Substitutions in a minibinder against ribosomal RNA large subunit methyltransferase H

The starting design is a helical minibinder of 71 residues, modelled against helices and loops of ribosomal RNA large subunit methyltransferase H from Alphaproteobacteria. Every structure and effect described here is computed, not measured.

Target sequence: MHITIVAVGRLKPSPLLSLVQDYVTPLHWKVTFKELDPKEEAKSTFGEKFLSLIPKNTFLIALDEKGTSLSSMDFSHHIEKWQTQGESHLCFLIGAARGLPPLAQQKAQMTLSFGRTTWPHMMVRLLLVEQLYRAQQILSGHPYHRE

Starting design: MSNLTEEELKKLAKERAEELGFKPDMSKEEKKAKIDELAEGLRALGIPPEVVKKLLEMMYIANPDVYKLMQ

The two are predicted to dock like this:
């Protein structure tokens, strides 16, 4: 299974990027990041450019504070279900500080949040890859996740 | 890495703070409240304590005015 993450803002070399890489490296799913330049957010073409980064034939999941907050167990069950249903490519959408473009929101097949906290948008990539790593460990029976 | 000047280090800390959602016009109290909110959210998500600690350290280092209160 291939996972594409489309986000606004480029993670520069930093401790935050290092943490993201630490969680991506042990994933057995292929992970691809597609990052839109933050200058594009102010332009009238923002929605079109954001949508152009979304690969064809993907299952689209939006990350938005108004989305459904899933437990790590429930998230892992969604991952397992997508794998067994033959989904070959998931695409997670991370918006800018002002959220996702409306068309990207409308195209999303599911919208998720990370609890009630309003996260800095640059941190959302870390939260996502941590949850993906946790889902991998849950599905393989490793004791990383503890309830 | 080369040695950075004091001004270059201050600029870098400001850039790190902005990445973590801290605005330059926030008071020390507002910054601390934000750090506490993010810490609570990270723990509620089950983020491992060692990762939460690293993120908190980044937040305090990026906000020297709040970090100074810990000294």
């Amino acid at each position: 299974m291939h996972i594409t993450i489309v986000a606004v803002g480029r993670l520069k070399p930093s401790p935050l990027l290092s943490l993201v890489q630490d969680y991506v490296t042990p994933l057995h799913w292929k992970v691809t990041f597609k990052e839109l330049d933050p200058k594009e957010e102010a332009k009238s073409t923002f929605g079109e450019k954001f949508l152009s980064l979304i690969p064809k034939n993907t299952f689209l999941i939006a990350l938005d504070e108004k989305g459904t907050s899933l437990s790590s167990m429930d998230f892992s069950h969604h991952i397992e279900k997508w794998q067994t249903q033959g989904e070959s490519h998931l695409c997670f959408l991370i918006g800018a500080a002002r959220g996702l473009p409306p068309l990207a929101q409308q195209k999303a097949q599911m919208t998720l949040s990370f609890g009630r906290t309003t996260w800095p948008h640059m941190m959302v990539r870390l939260l996502l890859v941590e949850q993906l790593y946790r889902a991998q460990q849950i599905l393989s029976g490793h004791p990383y996740h503890r309830e | 890495m080369s040695n950075l000047t004091e001004e270059e280090l201050k600029k870098l800390a400001k850039e790190r703070a902005e990445e973590l959602g801290f605005k330059p016009d926030m008071s020390k109290e507002e910054k601390k409240a934000k750090i506490d909110e993010l810490a609570e959210g990270l723990r509620a998500l089950g983020i491992p304590p060692e990762v939460v600690k690293k993120l908190l350290e980044m937040m305090y280092i990026a906000n020297p005015d709040v970090y100074k209160l810990m000294q």

The binder's second helix lays Leu38, Leu42 and Leu45 against target Trp119, with Leu45 also reaching target Phe114 and Leu127. The following loop meets target Glu130, Arg134 and Tyr144. The first helix touches target Ser14 and Met123, while Leu55 in the third rests on target Leu19 and Leu126.

Each variant is built on the baseline, the best design so far, and only improvements are carried forward. Residues belong to the binder unless identified as the target's.

Q: Should Glu19 to Leu, Leu45 to Trp and Pro48 to Phe be considered a downgrade from the baseline?

A: Yes, a large predicted downgrade. Leu45 fits against three hydrophobic target residues and Pro48 against target Tyr144, but the variant has no reliable placement. The larger rings may crowd these sites.

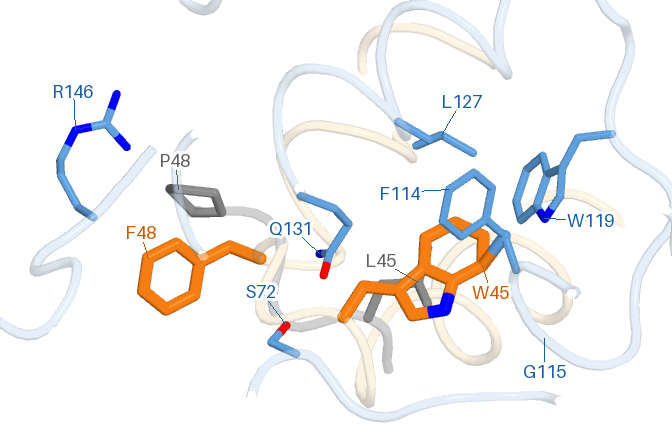
Leu45 to Trp and Pro48 to Phe near target Phe114, Trp119 and Leu127, with old side chains gray, new ones orange and target residues blue. In every panel, a dashed line is a polar contact in that particular model; some don't hold up in repeat predictions, and the text doesn't count them.

Q: Would Leu38 to Ile and Pro48 to Lys change binding?

A: No, predicted binding is essentially unchanged, and the baseline stays. Ile38 keeps target Trp119 and Pro120 and adds Met123, while Lys48 still meets target Tyr144. Val51 loses target Tyr23, possibly offsetting the gain.

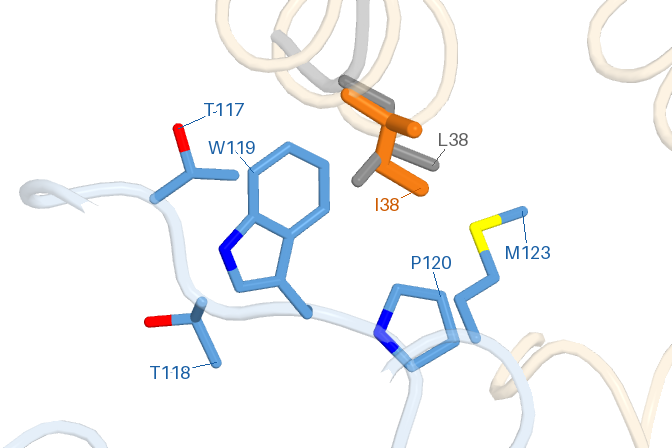
Leu38 to Ile beside target Trp119, Pro120 and Met123.

Q: Is it true, as my colleague thinks, that Leu20 to Ser with Lys34 to Arg binds more poorly?

A: Yes, far more poorly in the prediction. Arg34 gains a hydrogen bond to the target's Thr118 backbone, but the binder shifts, and Ser20 touches target Pro120 where leucine met Met123. The new bond may not repay the lost hydrophobic contact.

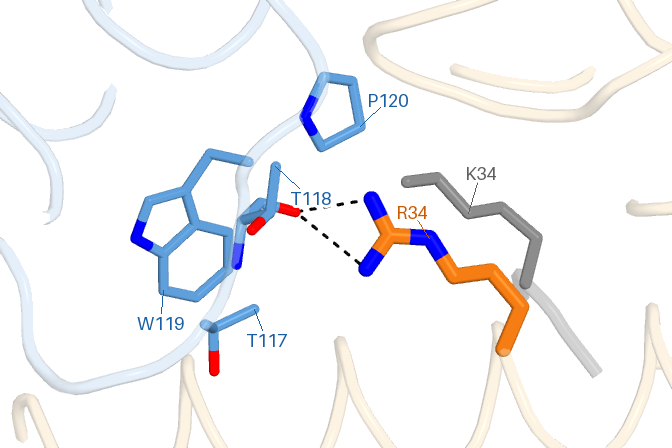
Lys34 to Arg beside target Thr117 and Thr118.

Q: Are Leu38 to Asp, Leu45 to Met and Ile47 to Arg likely to harm binding?

A: Yes, severe harm is predicted. The binder moves, with Arg47 forming a salt bridge to target Glu130 and the Met45 backbone bonding to target Ser72. However, position 45 loses target Trp119 and Leu127, and position 38 loses target Pro120. Placing a carboxylate against target Trp119 is probably costly too.

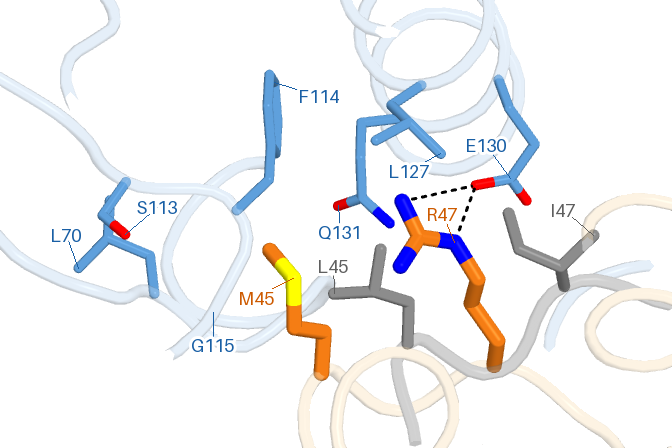
Leu45 to Met and Ile47 to Arg near target Phe114, Leu127 and Glu130.

Q: Do Gly21 to Met, Leu45 to Lys and Pro48 to Asp amount to a downgrade?

A: Yes, a steep computed downgrade. No dependable bound arrangement emerges. One plausible cause is lysine bringing charge into the hydrophobic patch that Leu45 occupies.

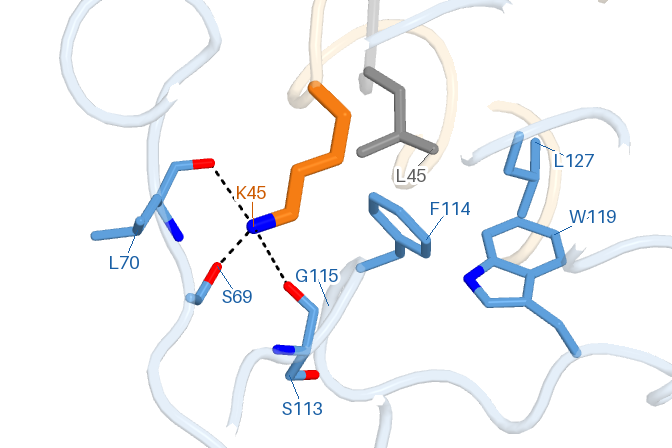
Leu45 to Lys near target Phe114, Trp119 and Leu127.

Q: Would Arg16 to Ser, Glu19 to Asp and Leu42 to Tyr make the design bind any differently?

A: Yes, it is predicted to bind much more weakly. In the baseline, Arg16 touches target Ser14 and Leu42 touches target Trp119. Tyrosine may be too bulky for the latter site, though the variant's position is too uncertain to tell.

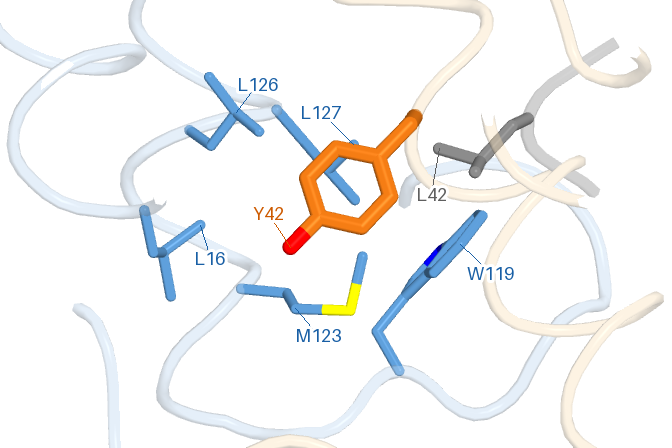
Leu42 to Tyr, overlaid on the earlier pose, near target Trp119, Met123 and Leu126.

Q: My colleague expects Glu19 to Met with Gly21 to Asp to weaken binding. Is that so?

A: No, predicted binding is stronger, and this variant becomes the baseline. Both original residues only graze the target. Met19 now lies against target Leu16 and Met122, while Asp21 meets target Pro120 and hydrogen bonds to the backbone and side chain of target His121. A flexible nonpolar chain and a short hydrogen bond acceptor both seem well matched, though their contributions cannot be separated.

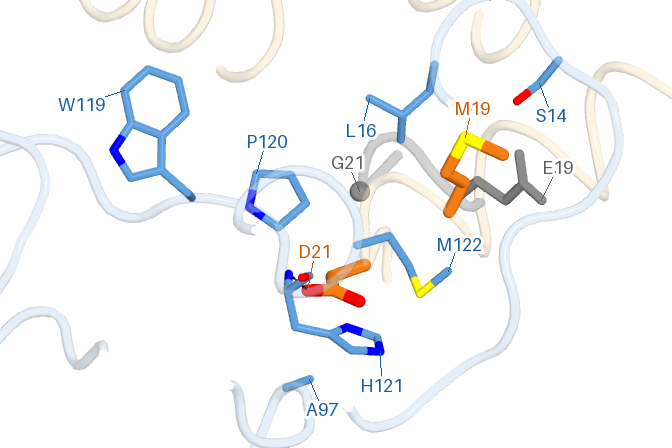
Glu19 to Met and Gly21 to Asp near target Leu16, Pro120, His121 and Met122.

Q: Is harm likely from Lys34 to Glu, Leu38 to Ile and Ile47 to Val?

A: Yes, binding is expected to suffer. Ile38 again adds target Met123, but Glu34 loses lysine's hydrogen bond to the target's Thr118 backbone. The shorter Val47 scarcely reaches target Glu130, and Leu45 loses target Leu127. These losses probably outweigh the gain.

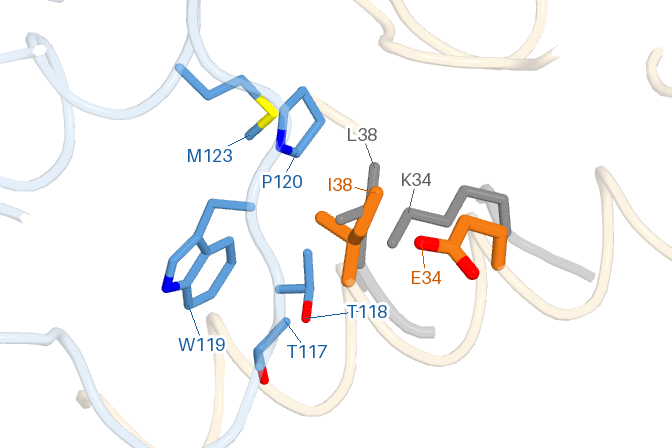
Leu38 to Ile and Lys34 to Glu near target Thr118, Trp119 and Met123.

Q: Should we count Asp21 to Gln with Leu55 to Phe as a downgrade?

A: Yes, the predicted drop is large. The binder cannot be placed with confidence. Glutamine may fail to reproduce aspartate's bonds to target His121, and phenylalanine may fit poorly against target Leu19 and Leu126.

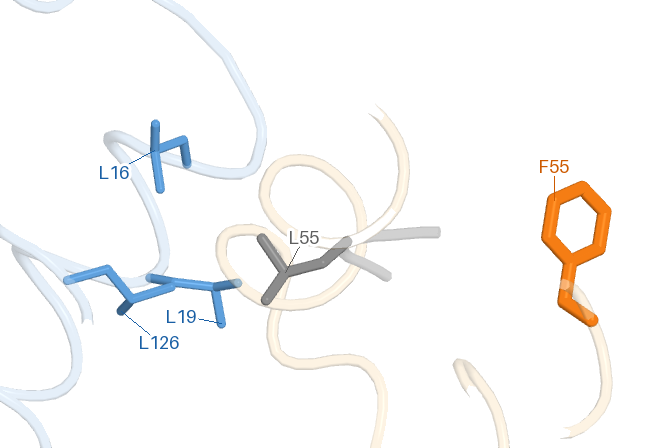
Leu55 to Phe, overlaid on the earlier pose, near target Leu16, Leu19 and Leu126.

Q: Would Leu45 to Glu and Met59 to Leu alter binding?

A: Yes, modelled binding is much weaker, with no settled pose. Met59 has no consistent target contact in the baseline, so suspicion falls on the charge introduced beside target Phe114, Trp119 and Leu127.

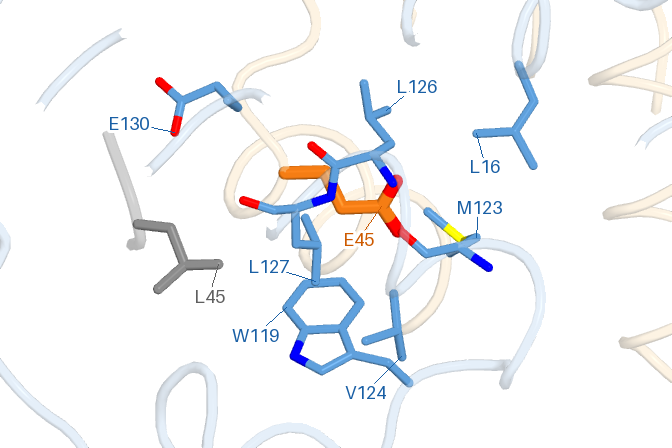
Leu45 to Glu, overlaid on the earlier pose, near target Trp119 and Leu127.

Q: A colleague suspects that Asp21 to Tyr, Gly41 to Leu and Leu55 to Asn give a poorer binder. Do you agree?

A: Yes, a far poorer one is predicted, and its placement is unresolved. The substitutions remove the carboxylate that bonds to target His121, add bulk near target Trp119 and put a polar amide against target leucines. Any of these could contribute.

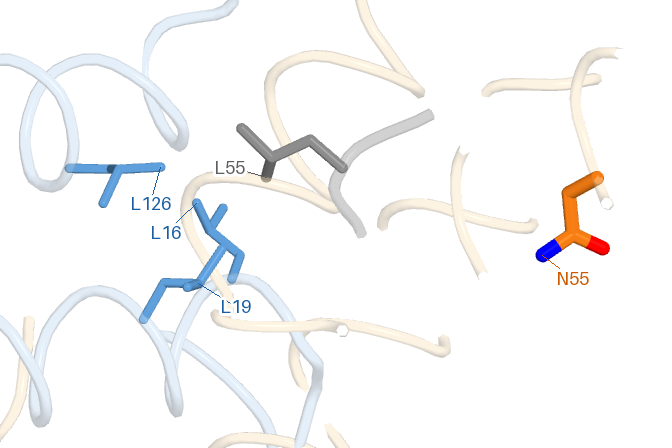
Leu55 to Asn, overlaid on the earlier pose, near target Leu19 and Leu126.

Q: Is Leu45 to Glu with Met59 to Tyr likely to be harmful?

A: Yes, very harmful by prediction, again without a trustworthy pose. Glu45 fares alike with either partner at position 59, which strengthens the inference that this patch disfavors charge.

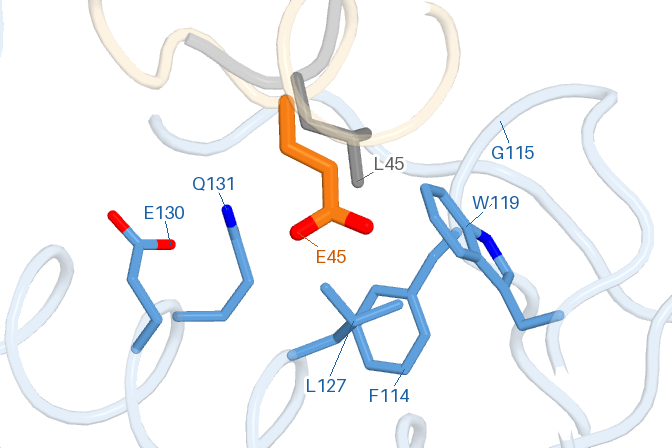
Leu45 to Glu, overlaid on the earlier pose, near target Phe114, Trp119 and Glu130.

Q: Are Arg16 to Asn, Glu37 to Ser and Leu38 to Ile a downgrade?

A: No, they are a predicted upgrade and join the baseline. Asn16 gives up arginine's faint contacts, Ser37 only brushes target Thr117, and Ile38 adds target Met123. Elsewhere, Met19 gains target Leu11 and Ser14, while Lys34 loses its hydrogen bond and Leu42 loses target Met123. Ile38 brings no net gain in earlier combinations, so the benefit may depend on the shorter side chains letting Met19 settle.

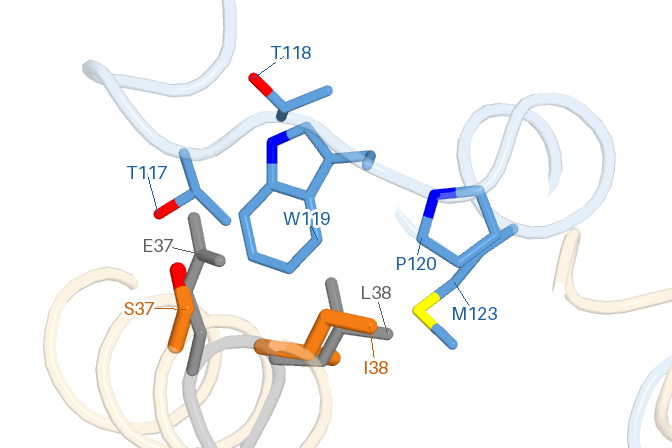
Leu38 to Ile and Glu37 to Ser near target Thr117, Trp119 and Met123.

Q: Would binding differ with Met1 to Leu, Asn16 to Tyr and Ile47 to Leu?

A: Yes, it is computed to be weaker. Position 1 stays off the interface, and Leu47 keeps target Glu130. Tyr16 gains target Ser14 and Pro15, but Met19 trades target Leu11, Leu16 and Met122 for Lys12. The ring may displace methionine from its hydrophobic site.

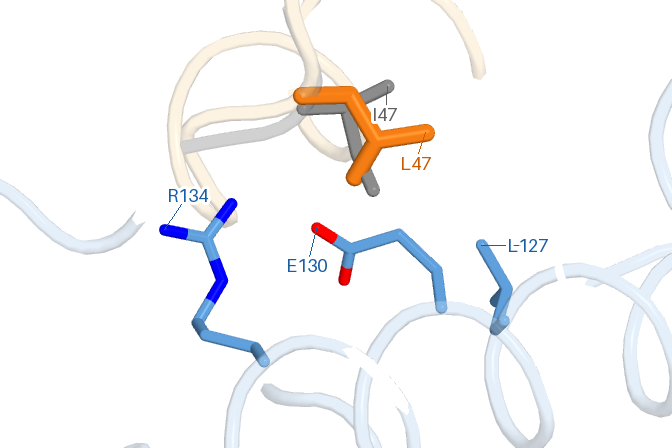
Ile47 to Leu near target Leu127, Glu130 and Arg134.

Q: My colleague thinks Asn16 to Tyr with Glu50 to Ala binds less well. What is your opinion?

A: The prediction agrees with your colleague. Tyr16 reaches target Pro15, while Met19 loses target Leu11 and Leu20 loses target Pro120. Position 50 has no lasting contact either way, again suggesting that tyrosine disturbs its neighbors.

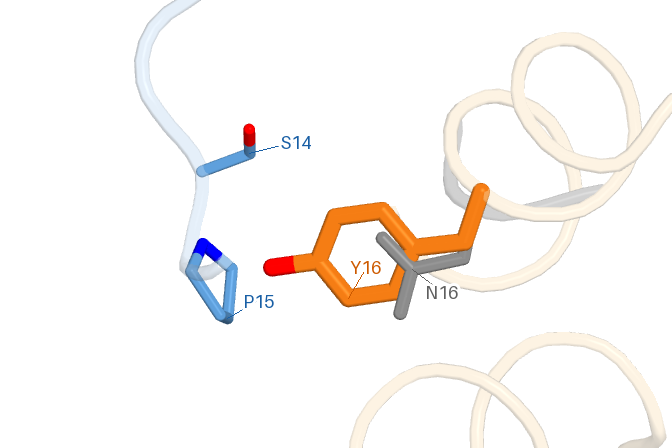
Asn16 to Tyr beside target Ser14 and Pro15.

Q: Are Ile38 to Leu, Leu45 to Gln and Lys54 to Leu likely to hurt?

A: Yes, they are predicted to hurt greatly. The binder shifts, with Gln45 bonding to the target's Phe114 backbone and Leu54 adding target Pro15. Position 45 loses target Leu127 and position 38 loses target Met123, so even an uncharged polar group may be a poor trade for nonpolar packing here.

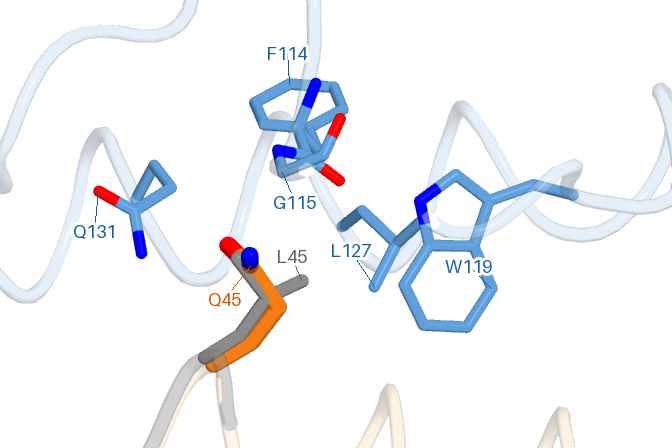
Leu45 to Gln near target Phe114, Trp119 and Leu127.

Q: Is the variant with Leu20 to Glu, Ser37 to Gln and Gly46 to Trp a downgrade?

A: Yes, a major one in the prediction, with no well-defined complex. Glutamate puts charge where Leu20 meets target Pro120, and tryptophan may distort the loop where the Gly46 backbone bonds to target Arg134.

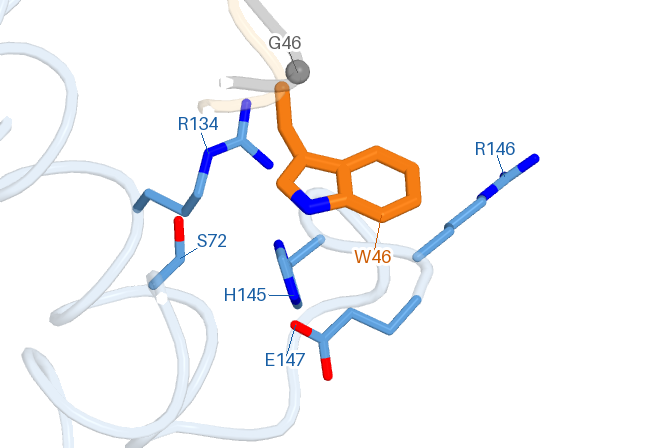
Gly46 to Trp near target Ser72, Arg134 and His145.

Q: Would Met19 to Asn, Asp21 to Thr and Ile47 to Gln make a difference?

A: Yes, expected binding is far weaker, and the new contacts cannot be established. Asparagine probably cannot replace methionine against target Leu11, Leu16 and Met122. The bonds to target His121 and the packing against target Glu130 may also suffer.

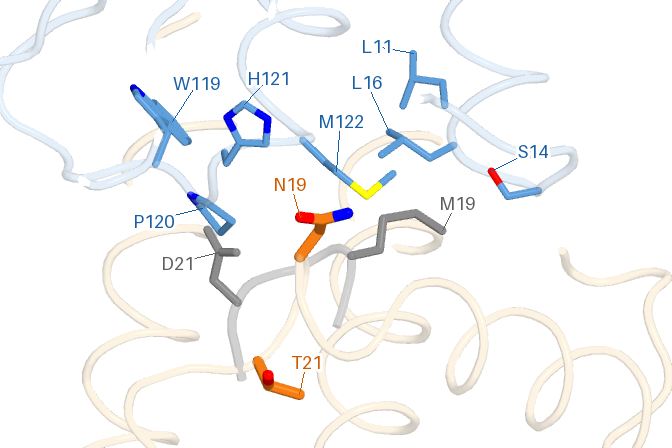
Met19 to Asn and Asp21 to Thr near target Leu16, His121 and Met122.

The best design carries Arg16 to Asn, Glu19 to Met, Gly21 to Asp, Glu37 to Ser and Leu38 to Ile. It is predicted to bind far better than the starting design, with a confidently modelled interface.

Final design: MSNLTEEELKKLAKENAEMLDFKPDMSKEEKKAKIDSIAEGLRALGIPPEVVKKLLEMMYIANPDVYKLMQ

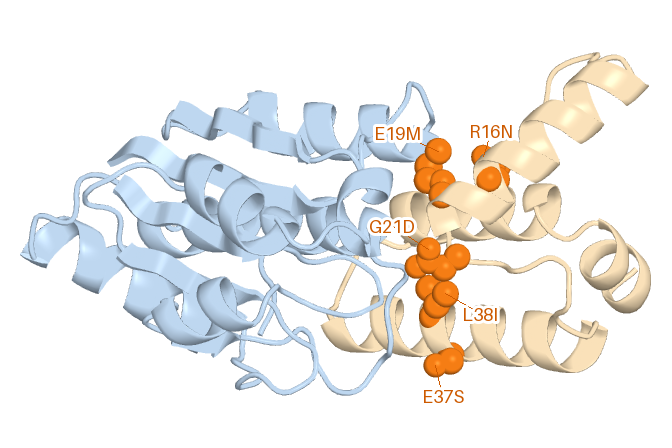
The final complex, with the target pale blue, the binder pale orange and side chains that differ from the start as orange spheres.

The predictions favor an aliphatic center, with Ile38, Leu42 and Leu45 around target Trp119, flanked by Val51, Leu55 and Met58 against the target's helices. They also favor a flexible hydrophobic side chain at position 19, leucine at 20 and a short acceptor such as aspartate at 21, facing target His121. In the loop after the second helix, they favor keeping Gly46 by target Arg134 and Ile47 by target Glu130.

Because the substitutions come in groups, what to avoid remains an inference. The predictions argue against charged, polar or bulky replacements for Leu45, aromatic rings at positions 16, 42, 46 and 55, and polar groups in place of the hydrophobic side chains at 19, 20, 38 and 55.